# A nanobody against CutA, one side chain at a time

The starting design is a 120-residue nanobody (VHH) that sits against the bacterial divalent-cation tolerance protein CutA, mainly through its CDR2 and CDR3 loops. All the structures and binding effects described here are computed predictions, not measurements.

Target sequence: MISDEVWLAISTFPDAEIAGTIAQQLVTAQLAACANVLPGARSIYRWRGKVENASETIVLFKTTRARFAELQKRLKELHPYDVAEIVALPVVDGLPAYLAWVNESCETPSVAKID

Starting nanobody: QVQLQESGGGLVQPGGSLRLSCAASGSISDSPTMGWYRQTPGNQRELVATIMPSGGLLYADSLKGRFTISRENAENTVYLQMNSLKPEDTAIYYCKYSVEETLGSVRDYWGQGTQVTVSS

Residues are numbered sequentially along each chain, not by an antibody scheme.

CDR2 faces the target's helices. Its M52 rests on CutA's L78 and P80, its S54 hydrogen-bonds to the backbone of CutA's E77, and its L58 lies across CutA's T21, I22 and Q25. Nearby, framework residue L47 touches target E17 and T21 and makes a backbone hydrogen bond to E17.

CDR3 covers neighboring strands and loops. Its E100 leans on target Y81 and hydrogen-bonds to the backbone of target D82. Binder T102 and L103 gather around target Y45 and W47, the backbone of binder G104 bonds to target Y81, and binder V106 meets target P14 and Y81.

Each step makes a change to the nanobody and compares the result with the reference, the best design up to that point.

## CDR2 and the edge of CDR3

G56→S comes out about level with the starting design in the prediction. The glycine only grazes target E77, whereas serine hydrogen-bonds to its backbone. Binder Y37 also reaches target D15 and E17, and binder P53 reaches target P80. These extra contacts bring no clear benefit, so glycine stays.

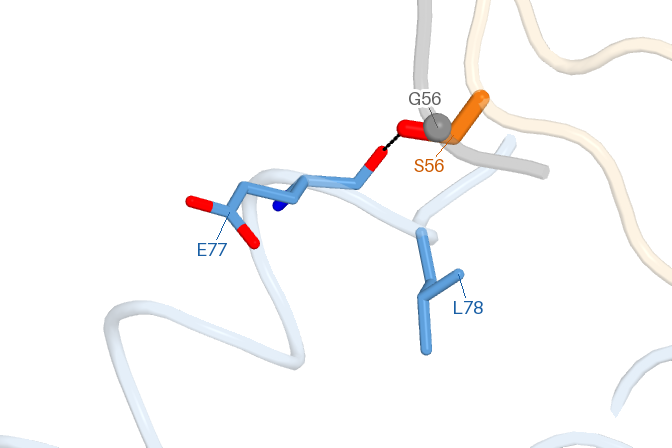
G56→S near target E77 and L78, with the old side chain in gray, the new one in orange and target residues in blue. Here and below, any dashes link polar atoms that lie close in one sampled model; only those that persist from model to model count as bonds in the text.

S54→V falls far behind in the prediction. The serine hydrogen-bonds to the backbone of target E77, and valine has no hydroxyl to do the same. The lost bond or the branched bulk may be responsible, but the variant cannot be placed reliably on CutA, so its contacts are unknown.

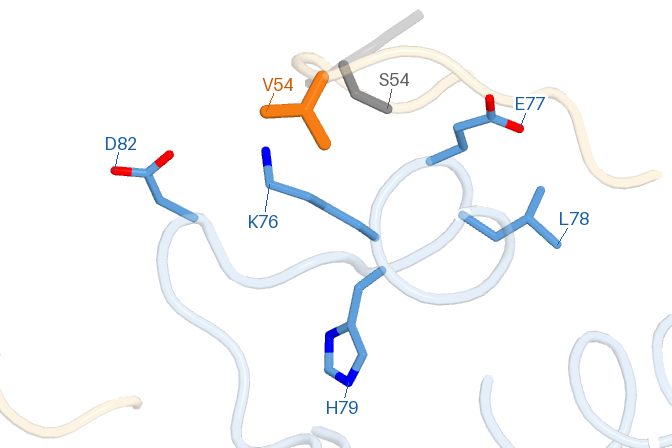
S54→V laid onto the earlier design's pose, beside target K76, E77, L78, H79 and D82.

With V106→W, the prediction is essentially a tie. Tryptophan keeps valine's contacts with target P14 and Y81 and adds P80, while binder L103 loses target V83. Target D15 gains a salt bridge with binder K96 but also comes close to the like charge of binder D108. Gains and losses may cancel, and valine is retained.

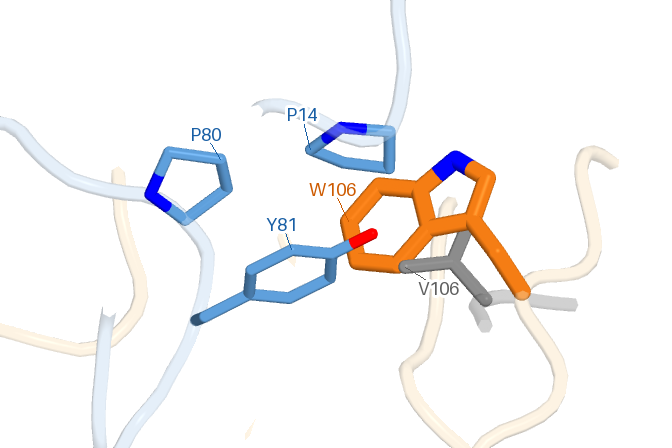
V106→W with target P14, P80 and Y81.

The prediction puts L58→T far behind the reference. Leucine spans T21, I22 and Q25 on a target helix, while the threonine variant has no dependable binding geometry. A shorter, more polar side chain plausibly covers this patch less well.

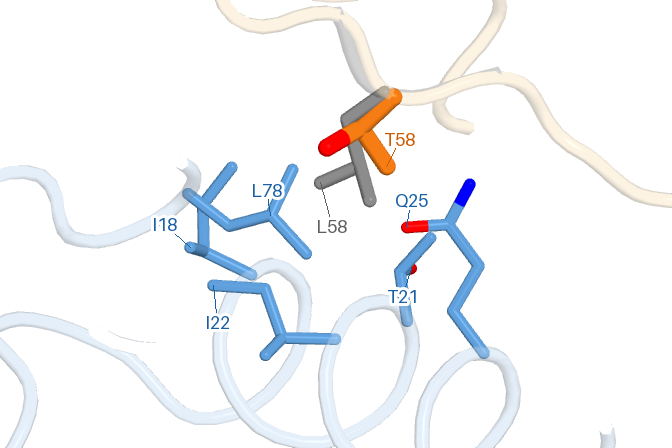
L58→T superimposed on the earlier design's pose, with target I18, T21, I22, Q25 and L78.

M52→Q also comes out far behind in the prediction. Methionine lies against the nonpolar L78 and P80 of the target. Glutamine has similar reach but ends in an amide, which is costly to bury without hydrogen-bond partners. That is only a likely explanation, since the model leaves this variant's placement unresolved.

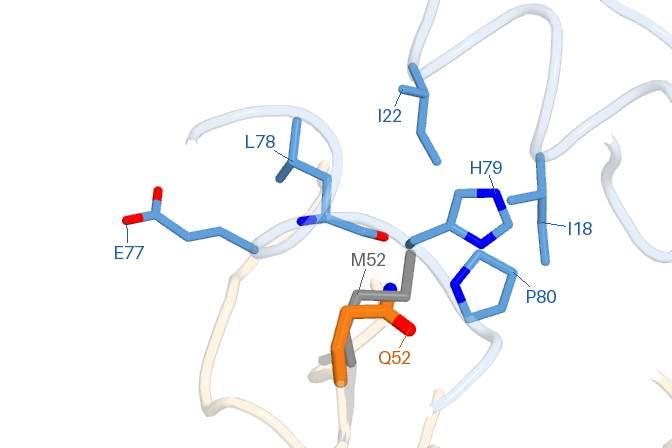
M52→Q among target I18, I22, E77, L78, H79 and P80.

## Around the target's P80–D82 loop

E100→V comes out ahead in the prediction and becomes the reference. Glutamate touches target Y81 and hydrogen-bonds to the backbone of D82, while valine simply rests against D82. Binder M52 also slips away from target P80. Giving up a hydrogen bond may pay here because it removes a negative charge from beside an aspartate and leaves a compact, nonpolar group.

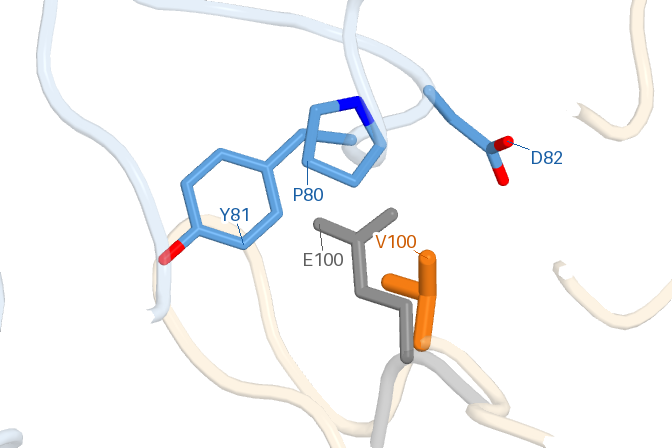
E100→V beside target P80, Y81 and D82.

At the same position, V100→Y lands behind in the prediction. Tyrosine trades valine's contact with target D82 for P14, P80 and Y81, and the rest of CDR3 adjusts. The loop gains backbone hydrogen bonds to target Y45 and E56, but binder L103 leaves target W47 and V83 for Y81, and binder T102 loses target E52. The ring seems to fit at its neighbors' expense, so valine stays.

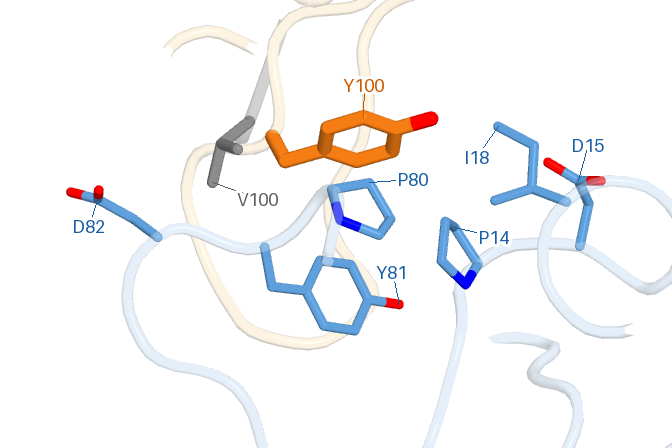
V100→Y with target P14, D15, I18, P80, Y81 and D82.

P53→L moves ahead in the prediction and is carried forward with V100. Proline has no consistent contact with CutA, whereas leucine lies along the target's P80, Y81 and D82. Binder M52 regains target P80, and the hydrogen bond to the backbone of target E77 passes from binder S54 to the backbone of binder G56. Both the new packing and release from proline's rigid ring could contribute.

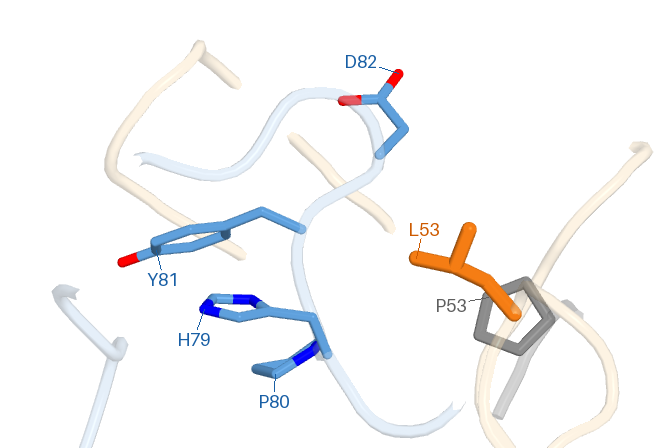
P53→L next to target H79, P80, Y81 and D82.

## The rim of the interface and the CDR3 loop

Y59→K trails the new reference by a wide margin in the prediction. Tyrosine only brushes target T21 and Q25, and the lysine variant yields no trustworthy arrangement of the complex. Such light contacts do not explain the loss, though the ring may help support the nanobody's own structure.

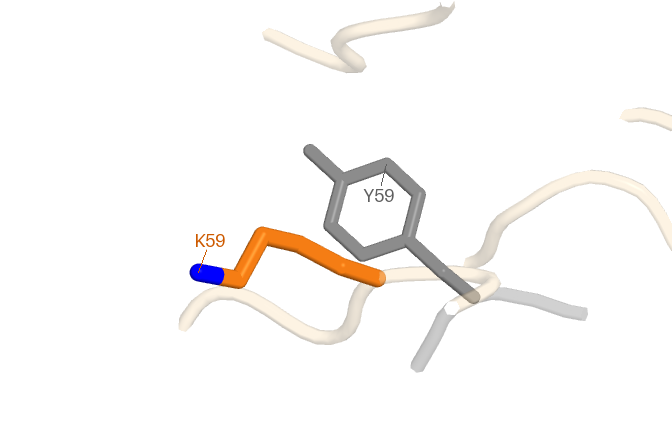
Y59→K laid onto the earlier design's pose, with no target residue close enough to be drawn.

S105→N ends up far behind in the prediction. Serine makes only glancing contact with target Y45 and Y81, and the asparagine variant has no reliable position on CutA. The contacts leave the cause open, although asparagine might alter the way CDR3 turns.

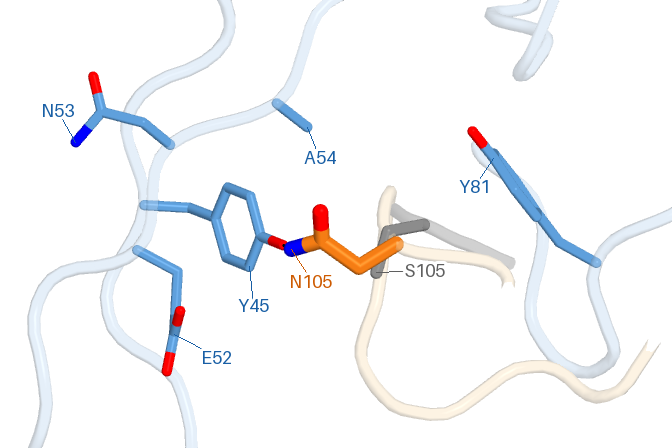
S105→N with target Y45, E52, N53, A54 and Y81.

V100→H comes out far behind in the prediction. In the current reference, valine fits against both Y81 and D82 of the target. With histidine, it is unclear how the nanobody sits at all. Taken with the glutamate and tyrosine results, this suggests a site that prefers a small hydrophobic side chain to larger or more polar ones.

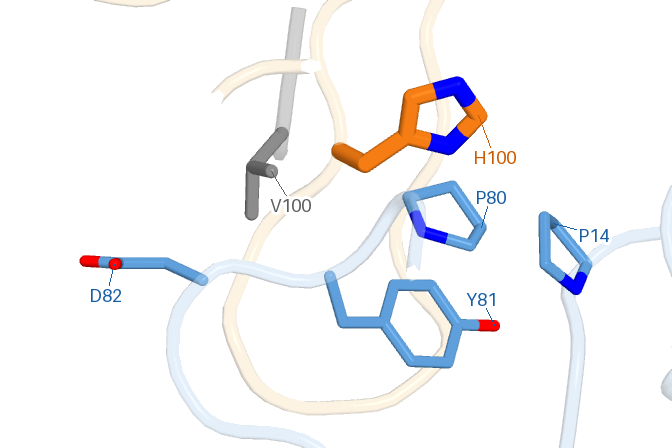
V100→H beside target P14, P80, Y81 and D82.

L103→I runs about even with the reference in the prediction. Leucine touches target W47 and V83, while isoleucine keeps W47 and exchanges V83 for Y45. The two side chains are alike in size and greasiness, and this aromatic patch seems to accept either branching pattern. Leucine remains in place.

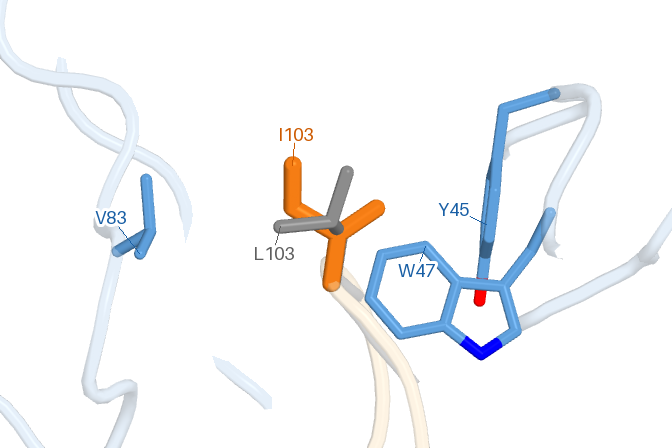
L103→I with target Y45, W47 and V83.

For S105→A, the prediction is far behind the reference. Serine's contacts with target Y45 and Y81 are faint, and the alanine complex is too uncertain to interpret. Since both a smaller and a larger replacement fare badly, crowding alone is an unlikely cause. The serine hydroxyl may help hold the loop in shape, but its target contacts cannot establish that.

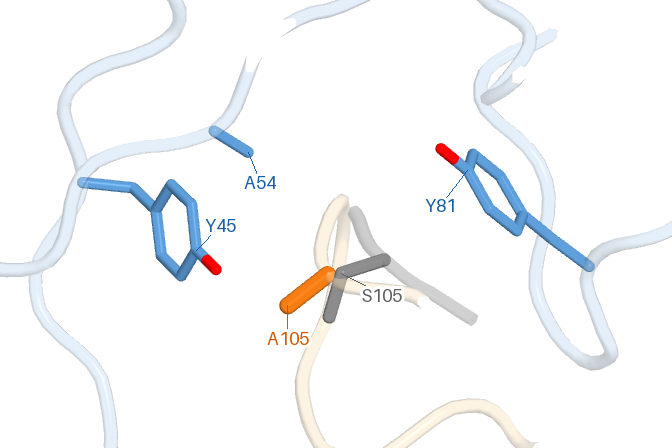
S105→A near target Y45, A54 and Y81.

G104→K comes out ahead in the prediction and joins L53 and V100 in the reference. Glycine offers only a backbone hydrogen bond to target Y81. Lysine keeps that bond, lies along target S43, Y45 and E56, hydrogen-bonds to T12, and forms salt bridges with both E56 and E85. Both parts of the side chain appear useful: the hydrocarbon stem can rest against a tyrosine ring, while the positive tip complements two acidic groups.

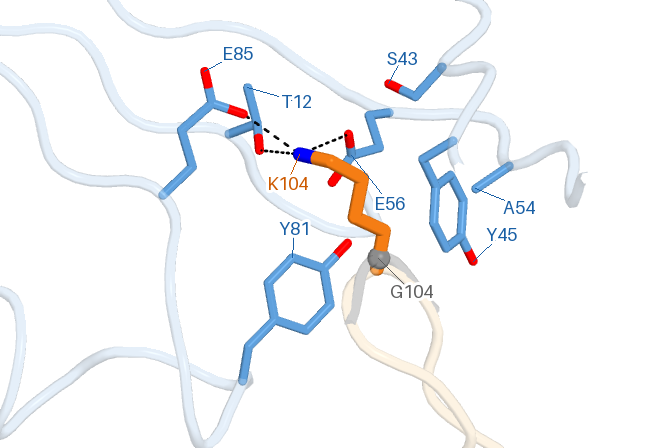
G104→K among target T12, S43, Y45, A54, E56, Y81 and E85.

## The helix face and the acidic site

L58→F drops far behind in the prediction. In this reference, leucine covers target I18, T21 and I22. Phenylalanine keeps T21 and I22 but trades I18 for Q25 and L78. Binder M52 and L53 both lose target P80, and the hydrogen bond to target E77 shifts back from binder G56 to S54. The ring appears to push CDR2 out of its fit, even though it is hydrophobic.

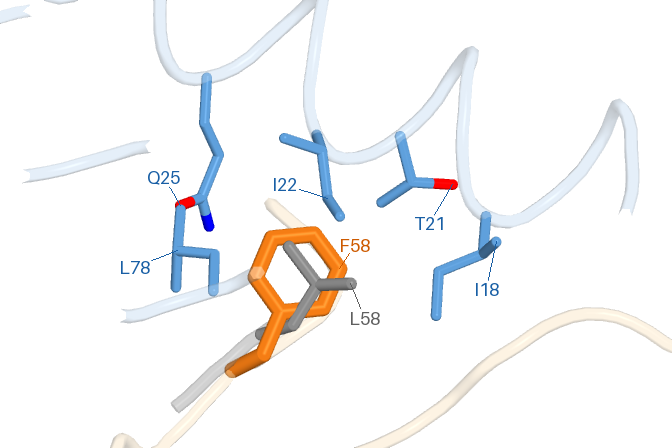
L58→F against target I18, T21, I22, Q25 and L78.

The prediction leaves L58→Q far behind as well. Glutamine makes a hydrogen bond to target Q25 in place of leucine's packing against I18, T21 and I22. Binder S54 gains a bond to the backbone of target K76, while binder L47 loses its backbone bond to target E17. The new polar contacts apparently cannot make up for the lost nonpolar cover.

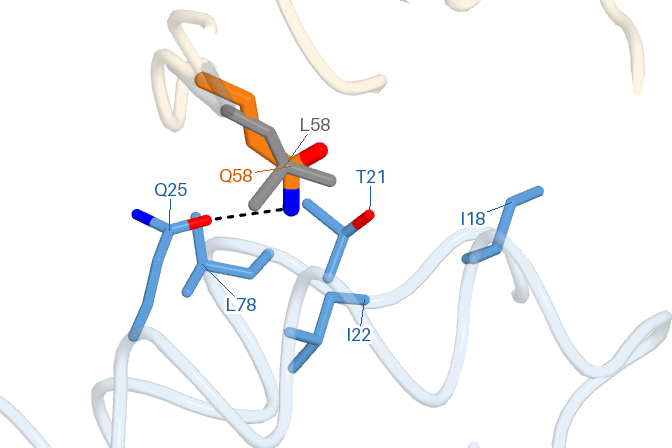
L58→Q with target I18, T21, I22, Q25 and L78.

K104→A falls behind in the prediction, so lysine stays. Alanine preserves the backbone hydrogen bond to target Y81 and still touches Y45, but it cannot reach T12, S43, E56 or E85. This supports the idea that lysine's advantage comes from its length and charge, beyond any effect of replacing a flexible glycine.

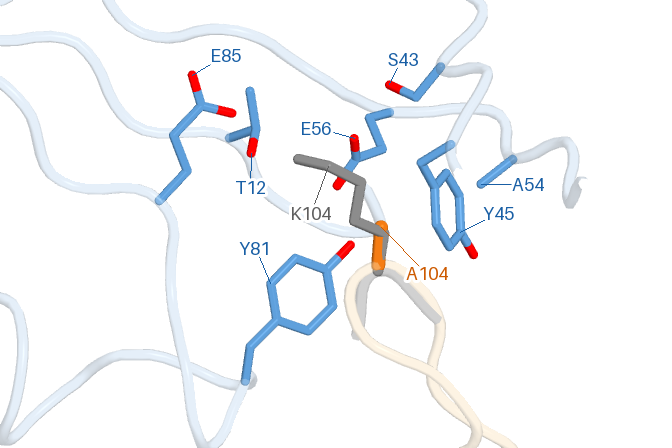
K104→A with target T12, S43, Y45, A54, E56, Y81 and E85.

L58→W comes out far behind in the prediction. Tryptophan rests on target T21 and Q25 and hydrogen-bonds to Q25, but gives up leucine's contacts with I18 and I22. Binder S54 gains a bond to the backbone of target E77, and binder M52 loses target P80. Alongside threonine, phenylalanine and glutamine, this suggests that the position needs leucine's size and shape as well as its nonpolar character.

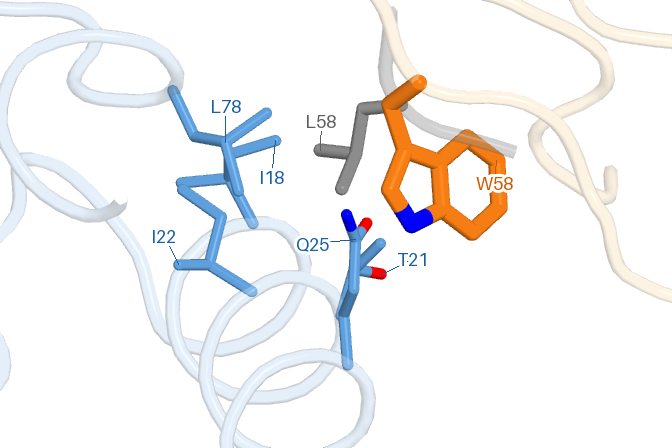
L58→W beside target I18, T21, I22, Q25 and L78.

## The whole interface

The best design overall is P53→L/E100→V/G104→K. It comes out far ahead of the starting nanobody in the prediction, and its interface is modelled with confidence.

Final nanobody: QVQLQESGGGLVQPGGSLRLSCAASGSISDSPTMGWYRQTPGNQRELVATIMLSGGLLYADSLKGRFTISRENAENTVYLQMNSLKPEDTAIYYCKYSVVETLKSVRDYWGQGTQVTVSS

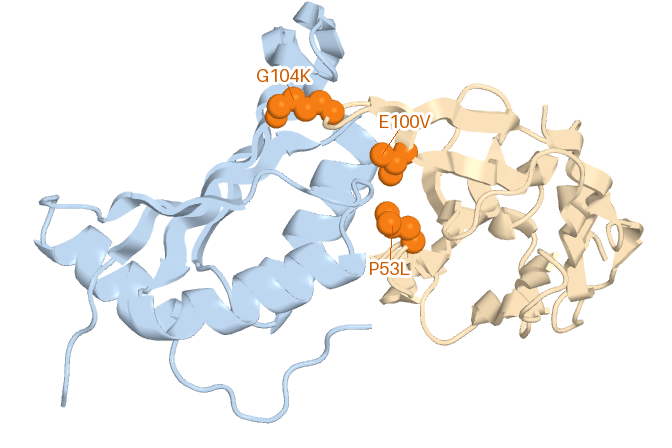
The whole final complex, with CutA in pale blue, the nanobody in pale orange and the side chains of P53→L/E100→V/G104→K as orange spheres.

In CDR2, the predictions favor medium-sized nonpolar side chains: M52 against target I18, L78 and P80, L53 along target P80 to D82, and L58 across target I18, T21 and I22. Backbone hydrogen bonds from binder L47 to target E17 and from binder G56 to target E77 accompany this packing.

In CDR3, they favor a compact, uncharged valine at 100 beside target Y81 and D82, and a long, positive lysine at 104 that reaches target E56 and E85. Binder T102 and L103 cover target Y45 and W47, while binder V106 meets target P14 and Y81. Isoleucine at 103 and tryptophan at 106 are tolerated without a clear gain.

The predictions argue against glutamine at binder position 52, valine at 54, polar or aromatic replacements at 58, and acidic or ring-bearing side chains at 100. They also favor keeping binder Y59 and S105, however little these touch CutA. Extra contacts seem to help most when they match the local chemistry and leave the neighboring packing intact.